Picture a single glutamate on a helix of an enzyme, with several side chains of a small binder gathered around it. The enzyme is NudJ, a phosphatase from Gammaproteobacteria and a member of the Nudix hydrolase family. The binder is a 64-residue minibinder. What does that glutamate, and the surface around it, ask of the protein that covers it?

Keep one caution in mind throughout: every structure and every outcome here comes from computation, and no experiment has yet checked any of them.

The target sequence: MSKKNGQPHLTVAAIVQKDNHFLMVKEIQDGIEVLNQPAGHVENNESLTSAVIRETLEESGWLVEPKGVLGFYTLTPHPEADTYHRICIVCDAIEQTSKELDLDIIESMWVHENEIEKHALRSPLVKKCIDDFLSSQKRNASLIPLNVICNDYL

The starting binder: SRDLRHLALLYEQAAMRGRKVANGEDVEENLRKYKMQKRIYENFAKRFPGYTYDEEKRAMVRKQ

In silico complex, binder last:
């Protein structure tokens, strides 16, 4: 496992629910198939919401509309790894515009909320984000509104 | 509208990949993603034939 340049990573992930199912992607990590949300690094000159739309499209073929921020999550997978900041953004599914997937993605799939833990997960944050979303939904809690994200100087 | 906003984003995502290719950044990967993003943009754009991307506004605008 190679260590990147020692700098933290800014990433986004899409929480996309439809009919008690979540949009998930399956990828290979260290030789095993693992489940993750559509997710990836924010690119230079790219907003957080543009990044989550782009990653979801590239990894699942789905066009989505961001609705709000669920939360900000931090993971250092082991002591010598870089730290990942993951911003989980709740999105509505609009349509699947492509069946093409990024080369790193084995498949995209809608997974029932009760079936998530039957898969090996990319990281503890995969389950944590889903649990937090379900808890928030049960409580009718509001998401963090997207307008807290200022893009005026992008 | 929402659809025109998404069309503009699709244009910009393809353009981002195109700039990375032009700059020699991970050329094989970015070229593949450029072609994919461009196809998605072009198919979606067929729904809005009277519009074009305006670089200054970073938005779809009606053709003159």
């Amino acid at each position: 496992m190679s260590k990147k340049n020692g700098q933290p990573h800014l990433t986004v992930a899409a929480i996309v629910q439809k009919d008690n199912h979540f949009l998930m992607v399956k990828e290979i990590q260290d030789g095993i198939e693992v489940l993750n949300q559509p997710a990836g690094h924010v690119e230079n000159n790219e907003s957080l919401t543009s990044a989550v739309i782009r990653e979801t499209l590239e990894e699942s073929g789905w066009l989505v509309e961001p609705k709000g921020v669920l939360g900000f999550y931090t993971l250092t997978p082991h002591p010598e790894a870089d730290t990942y900041h993951r911003i989980c953004i709740v999105c509505d599914a609009i349509e699947q515009t492509s069946k093409e997937l990024d080369l790193d993605i084995i498949e995209s799939m809608w997974v029932h909320e009760n079936e998530i833990e039957k898969h090996a997960l990319r990281s503890p944050l995969v389950k944590k984000c889903i649990d937090d979303f379900l808890s928030s939904q049960k409580r009718n809690a509001s998401l963090i509104p997207l307008n807290v994200i200022c893009n005026d100087y992008l | 509208s929402r659809d025109l906003r998404h069309l503009a984003l699709l244009y910009e995502q393809a353009a981002m990949r195109g700039r990375k290719v032009a700059n020699g950044e991970d050329v094989e990967e970015n070229l593949r993603k450029y072609k994919m993003q461009k196809r998605i943009y072009e198919n979606f754009a067929k729904r809005f034939p009277g519009y074009t991307y305006d670089e200054e506004k970073r938005a779809m605008v009606r053709k003159q």

Now the glutamate can have its name: E58 of the target. Around it lie more acids, E43, E46 and E65, and the loop pair E100 and D102. Between them sit greasy residues, I53, L57, L63 and I94, and one basic residue, R54. The starting binder lays two helices across this surface. From helix 1, R17 forms a salt bridge with E58, K20 with E43 and R5 with E65. From helix 2, K33 pairs with E58 and D102, R32 with D102 and R39 with E100, while Q37 hydrogen-bonds to E58. So we have a largely acidic site met by a largely basic binder. Which parts of that arrangement matter?

Each variant below is compared with the current lead, which at first is the starting design.

## Variant 1: R32->K

R32 sits on the binder's helix 2, where it forms a salt bridge with the target's D102 and rests against L103. Lysine keeps the positive charge but changes the shape of the group that carries it. Is the R32->K variant predicted to bind the target more tightly than the current lead does?

Result: No, just as tightly, or very nearly so, by prediction. The lead stays as it was. K32 holds no lasting contact with the target, while the binder's R17 picks up a salt bridge with E43. Perhaps keeping a positive charge near the acidic loop is enough here, even without a fixed partner.

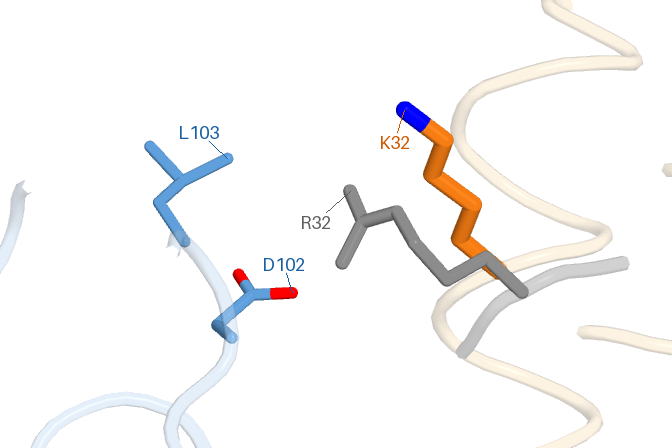
Close-up of R32->K near the target's D102 and L103, with the old side chain in gray, the new one in orange and the target's residues in blue. These views use one predicted model apiece and draw its polar contacts as dashes; a bond that most other predictions lack is treated as absent in the text.

## Variant 2: R17->A

R17, on helix 1, forms the salt bridge with the target's E58 and also lies close to R54, a residue of its own charge. Alanine removes both the charge and the length. Up, down, or flat: how is the R17->A variant predicted to affect binding?

Result: Down, and by a large predicted margin. The substitution is not kept. The model settles on no trustworthy placement for this variant, so the contacts of A17 cannot be read. A likely reason is the lost positive charge, which leaves E58 without one of its partners.

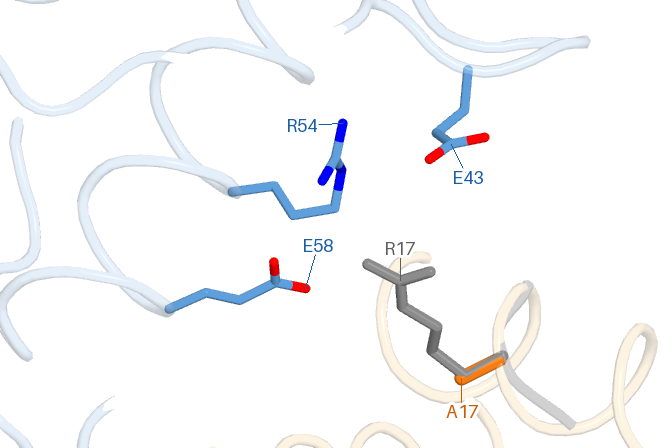
Close-up of R17->A, the variant laid onto the earlier design's pose, with the target's E43, R54 and E58.

## Variant 3: M36->L

M36 is on helix 2, and its flexible side chain lies against the target's E58 and E100. Leucine is also greasy, but it is branched and more compact. Could I trouble you to assess whether M36->L is predicted to make this a better or a worse binder?

Result: A worse binder, and far worse in the prediction. The lead is unchanged. Again the model gives no placement worth trusting, so there are no new contacts to interpret. The swap looks mild on paper, and nothing in the contacts accounts for so large a drop.

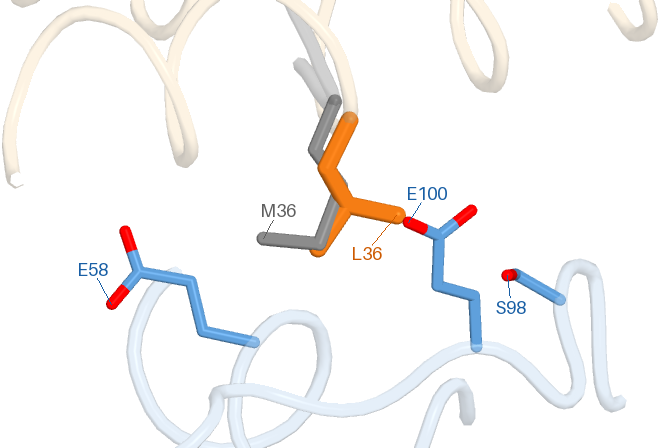
Close-up of M36->L, with the target's E58, S98 and E100.

## Variant 4: F44->H

F44, further along helix 2, lies against the target's L63. Histidine is still a ring, but smaller and polar. Explain how F44->H is predicted to change binding to the target.

Result: It leaves predicted binding about as it is, and the lead stays in place. H44 makes only light contact with L63, E95 and T97. One inference is that the greasy contact between F44 and L63 contributes little, since weakening it costs nothing visible.

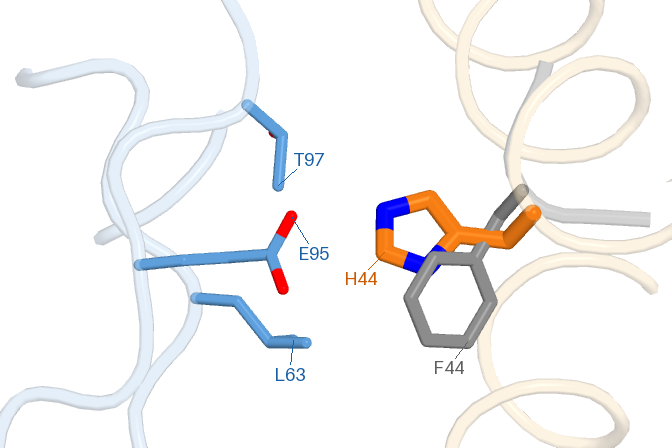
Close-up of F44->H, with the target's L63, E95 and T97.

## Variant 5: L10->D

L10 is on helix 1 and only grazes the target's L57. Aspartate trades a greasy side chain for a short, negatively charged one. Does the L10->D variant bind more tightly than the current lead, according to the model?

Result: No, less tightly, by prediction. The lead carries on without it. D10 does gain a hydrogen bond to the target's S50, but the whole binder now sits in a different pose. A new negative charge facing a largely acidic site is a plausible cause, and the single hydrogen bond does not appear to make up for it.

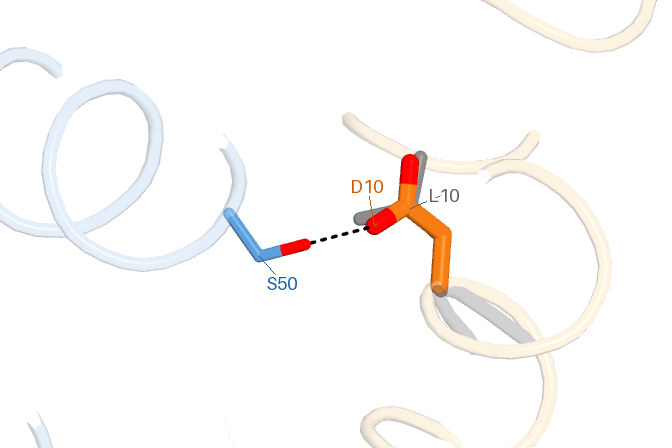
Close-up of L10->D, the old binder laid onto the new pose, with the target's S50.

## Variant 6: R58->W

R58 lies on the binder's second strand, away from the two helices, and has only slight contact with the target's L154. Tryptophan gives up the charge for a broad aromatic surface. Up, down, or flat: where is the R58->W variant predicted to take binding?

Result: Down, in the prediction, so the substitution is dropped. W58 finds no lasting contact with the target. Elsewhere, R17 gains a salt bridge with E43, while Q37 loses its hydrogen bond to E58. Losing a positive charge near an acidic surface may be part of the cost.

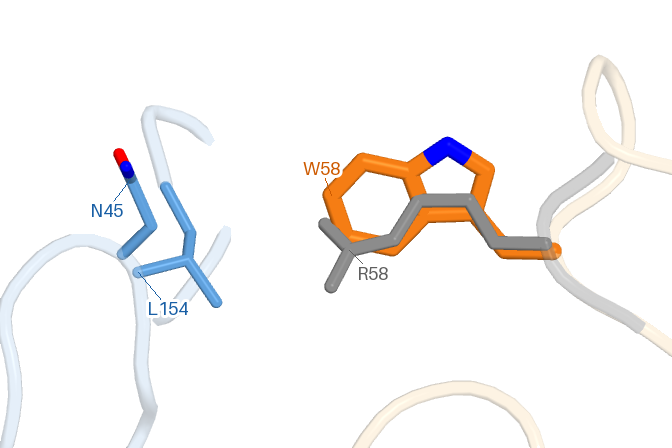
Close-up of R58->W, with the target's N45 and L154.

## Variant 7: Q13->E

Q13 is on helix 1, lying against the target's R54. Glutamate has nearly the same shape but carries a negative charge, and R54 is positive. Could I trouble you to assess whether Q13->E is predicted to give a better or a worse binder?

Result: A worse binder, with a large predicted loss. The lead holds. No dependable placement emerges, so it is unknown whether E13 would ever meet R54. The likely trouble is the company R54 keeps: E43, E46 and E58 are all nearby, and a negative charge would be repelled by them.

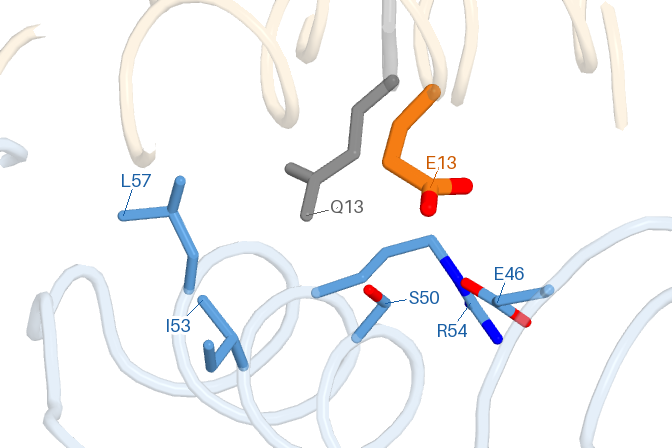
Close-up of Q13->E, with the target's E46, S50, I53, R54 and L57.

## Variant 8: Q13->W

The same position again, and the same starting contact: Q13 against the target's R54. This time the replacement is tryptophan, large, aromatic and uncharged. Explain how Q13->W is predicted to change binding to the target.

Result: It boosts predicted binding, and this variant becomes the current lead. W13 lies against the target's I53, R54 and L57 and hydrogen-bonds to S50. R32 also comes to rest against D102, while H6 no longer lies against E65. The probable reason is size: the broad ring covers greasy surface that glutamine does not reach.

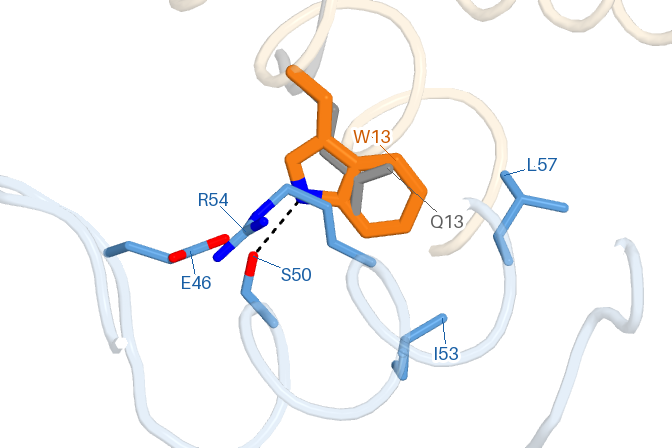
Close-up of Q13->W, with the target's E46, S50, I53, R54 and L57.

## Variant 9: K20->A

From here on, W13 is part of the lead. K20, near the end of helix 1, forms a salt bridge with the target's E43. Alanine leaves only a small stub. Does the K20->A variant bind more tightly than the current lead, as far as the model can tell?

Result: No, far less tightly, by prediction. The lead is kept. A20 has no lasting contact with the target, and E43 loses the partner K20 gave it. The missing charge pair is the simplest explanation.

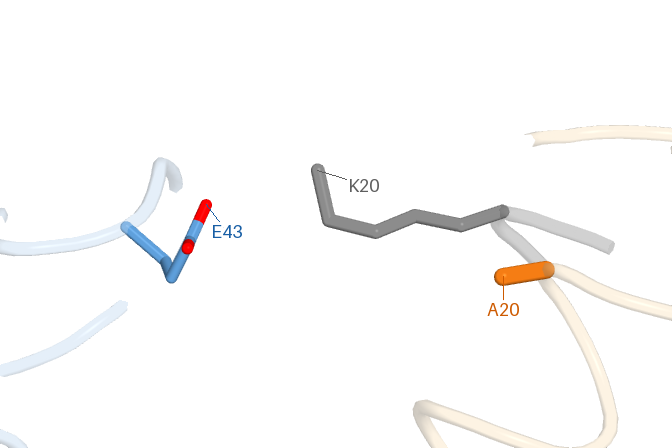
Close-up of K20->A, with the target's E43.

## Variant 10: M36->R

Back to helix 2, where M36 lies against the target's E58 and E100. With two acids that close, arginine seems a natural candidate. Up, down, or flat: how is the M36->R variant predicted to affect binding?

Result: Down, in the prediction, and the lead stays. Yet R36 is well connected: it hydrogen-bonds to the target's backbone at L57, E58 and E100, and still lies against E58 and E100. Meanwhile R32 loses its packing on D102, and K33 its packing on E58. Perhaps another positive side chain crowds the ones already there, though the contacts alone do not settle it.

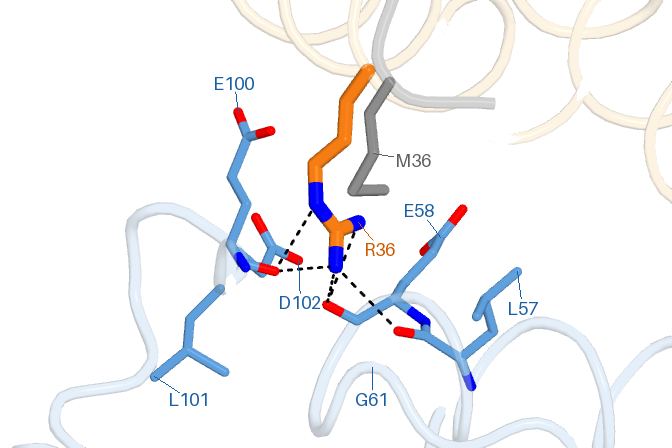
Close-up of M36->R, with the target's L57, E58, G61, E100, L101 and D102.

## Variant 11: R17->E

R17 still forms its salt bridge with the target's E58, with R54 close by. Glutamate reverses the charge: it might suit R54, but it would face E58. Could I trouble you to assess whether R17->E is predicted to make a better or a worse binder?

Result: A worse binder, by a wide predicted margin. The substitution is not carried forward. The model offers no reliable placement, so no contacts can be claimed for E17. Repulsion between two negative charges, E17 and the target's E58, is the likely problem.

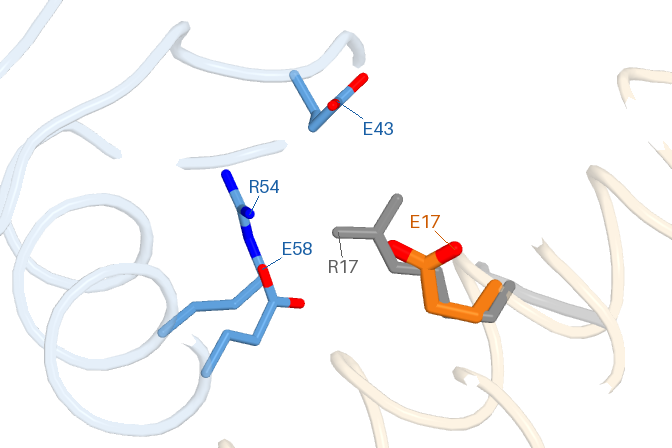
Close-up of R17->E, the variant laid onto the earlier design's pose, with the target's E43, R54 and E58.

## Variant 12: R58->E

In the current lead, R58 does more than it did at the start: its side chain hydrogen-bonds to the target's backbone at N45 and lies against L154. Glutamate reverses its charge. Explain how R58->E is predicted to change binding to the target.

Result: It erodes predicted binding severely, and the lead is unchanged. E58 of the binder, not to be confused with the target's E58, keeps no lasting contact, and R32 no longer lies against D102. A negative charge near the target's acids E43 and E46 is a reasonable suspect.

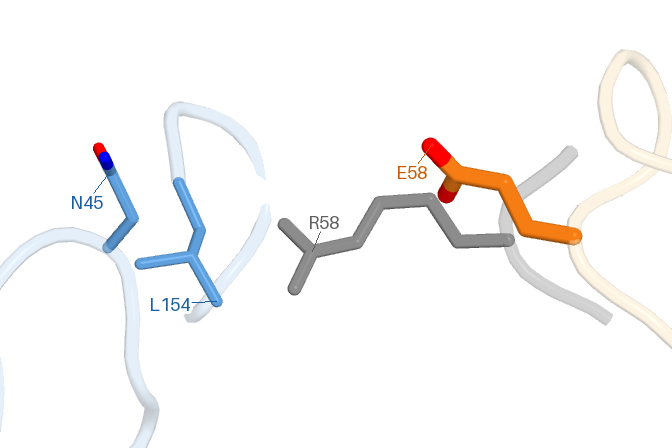
Close-up of R58->E, with the target's N45 and L154.

## Variant 13: K20->N

K20 and its salt bridge with the target's E43 come up once more. Asparagine is shorter and uncharged, but still polar. Does the K20->N variant bind more tightly than the current lead, by the model's reckoning?

Result: No, less tightly, by prediction. The lead remains. N20 has no lasting contact with the target, and R32 again loses its packing on D102. Polarity without charge seems a poor stand-in here, since E43 is left without its positive partner.

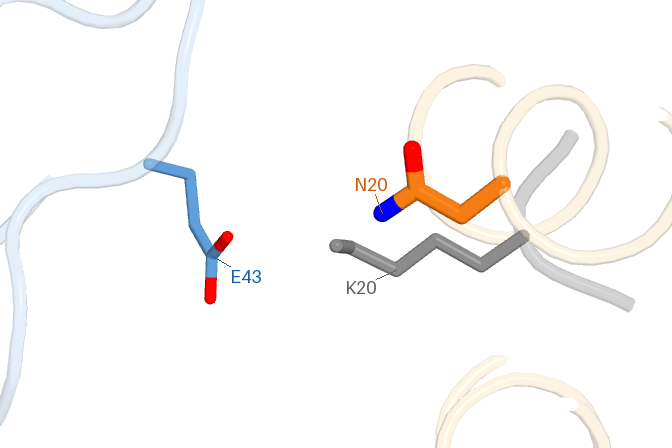
Close-up of K20->N, with the target's E43.

## Variant 14: F44->M

F44 of helix 2 lies against the target's L63. Methionine is greasy too, but slimmer, more flexible and not aromatic. Up, down, or flat: which way is the F44->M variant predicted to move binding?

Result: Up, in the prediction, and this variant becomes the current lead, carrying both W13 and M44. M44 itself only skims L63. Elsewhere, L9 now lies against the target's S50 and W13 gains a hydrogen bond to E46, while R47 gives up its salt bridge with E95. The direct contact grows weaker, so it cannot explain the gain; the changes in helix 1 might contribute.

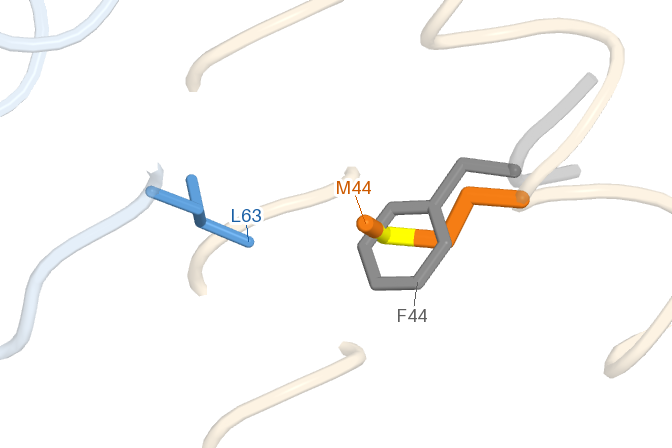
Close-up of F44->M, with the target's L63.

## Variant 15: M44->Y

Now the lead's M44, with its light touch on the target's L63, is replaced by tyrosine, which brings back an aromatic ring and adds a hydroxyl group. Could I trouble you to assess whether M44->Y is predicted to yield a better or a worse binder?

Result: A worse binder, by prediction, so M44 stays. Y44 does lie against L63, and R47 regains its salt bridge with E95, but L9 loses its contact with S50. More contact at this position does not bring better predicted binding, and the contacts do not show clearly why.

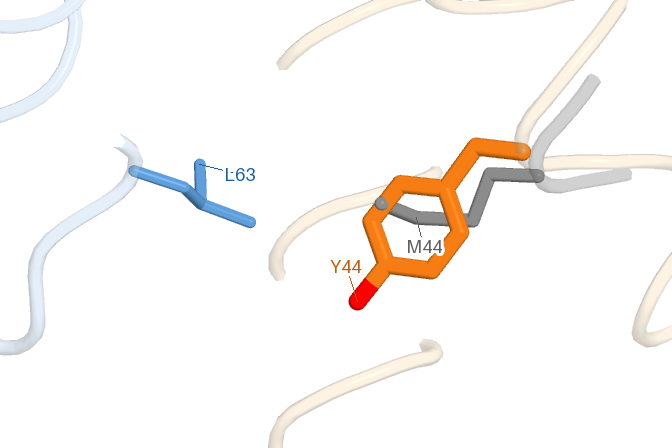
Close-up of M44->Y, with the target's L63.

## Variant 16: R17->Y

R17 holds its place beside the target's E58 and R54. Tyrosine is large and aromatic, with a polar tip but no positive charge. Explain how R17->Y is predicted to change binding to the target.

Result: It erodes predicted binding, and by a large amount. The lead is kept. The model finds no placement to rely on, so Y17 has no contacts to report. Size alone does not seem to replace the positive charge that E58 loses.

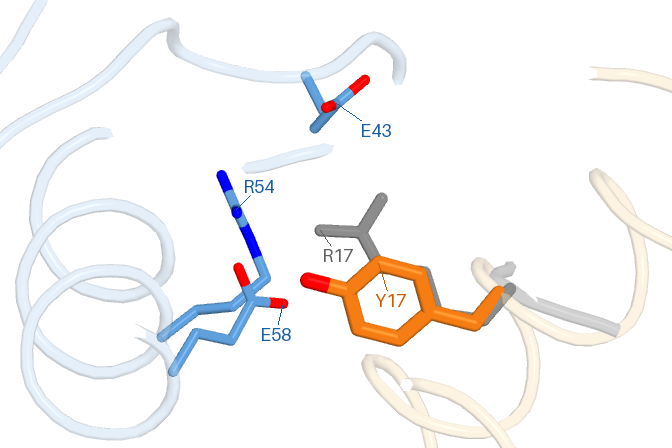
Close-up of R17->Y, the variant laid onto the earlier design's pose, with the target's E43, R54 and E58.

## Variant 17: R17->V

One more question for R17 and its salt bridge with the target's E58. Valine is small, greasy and uncharged. Does the R17->V variant bind more tightly than the current lead, in the model's view?

Result: No, far less tightly, by prediction, and the lead stands. V17 makes no lasting contact, and the binder shifts on the surface. M16 reaches R54, I40 meets L101, and R39 hydrogen-bonds to the backbone of L101. In exchange, R32 leaves L103, K33 loses its salt bridge with D102, and R39 loses its own with E100. Without a charge at position 17, E58 probably has less to hold the binder in place.

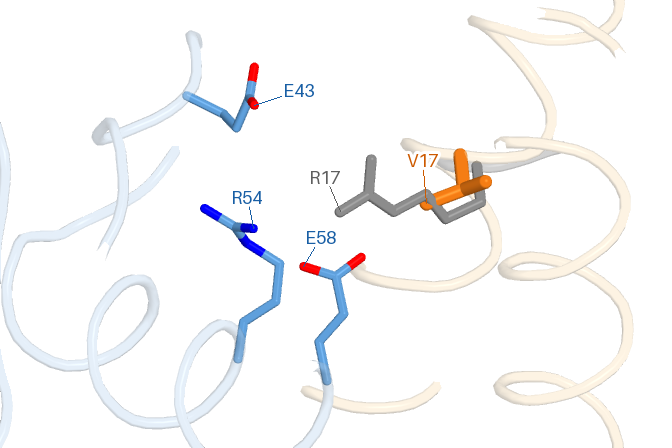
Close-up of R17->V, with the target's E43, R54 and E58.

## What does this target want?

The best design overall is the starting binder with two substitutions, Q13->W and F44->M. It is predicted to bind far better than the start, in a pose the model holds with confidence.

The final binder: SRDLRHLALLYEWAAMRGRKVANGEDVEENLRKYKMQKRIYENMAKRFPGYTYDEEKRAMVRKQ

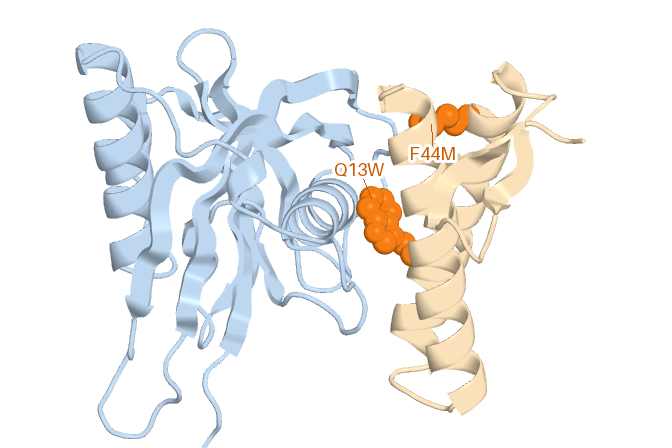
The whole final complex, target in pale blue and binder in pale orange, with the side chains that differ from the start shown as orange spheres.

Which positions carry the interface? The predictions point first to the binder's R17, facing the target's E58. Alanine, glutamate, tyrosine and valine all cost a great deal there, so they favor keeping arginine; lysine is untested. K20, facing E43, tells a similar story: alanine and asparagine both lose, so a positive charge looks valuable. At position 58, tryptophan and glutamate both do worse than arginine, and the reversed charge suffers more.

Position 13 favors a large, uncharged aromatic. Tryptophan can cover I53 and L57 beside R54, whereas glutamate, set among the target's acids, is predicted to fail badly. Position 36 favors methionine over both leucine and arginine, for reasons the contacts leave open.

Where is there freedom? At position 32, lysine does about as well as arginine. Position 44 accepts histidine in place of phenylalanine and improves with methionine, while tyrosine is worse than methionine, so filling the space over L63 is not a goal in itself.

What should a designer avoid? Above all, negative charge facing this acidic surface: each of the acidic substitutions, at positions 10, 13, 17 and 58, is predicted to weaken binding. The predictions also warn against judging a residue by its own contacts alone. R36 makes many and loses; M44 makes few and wins. What they favor is a basic frame matched to the target's acids, with one broad aromatic laid over the greasy patch between them.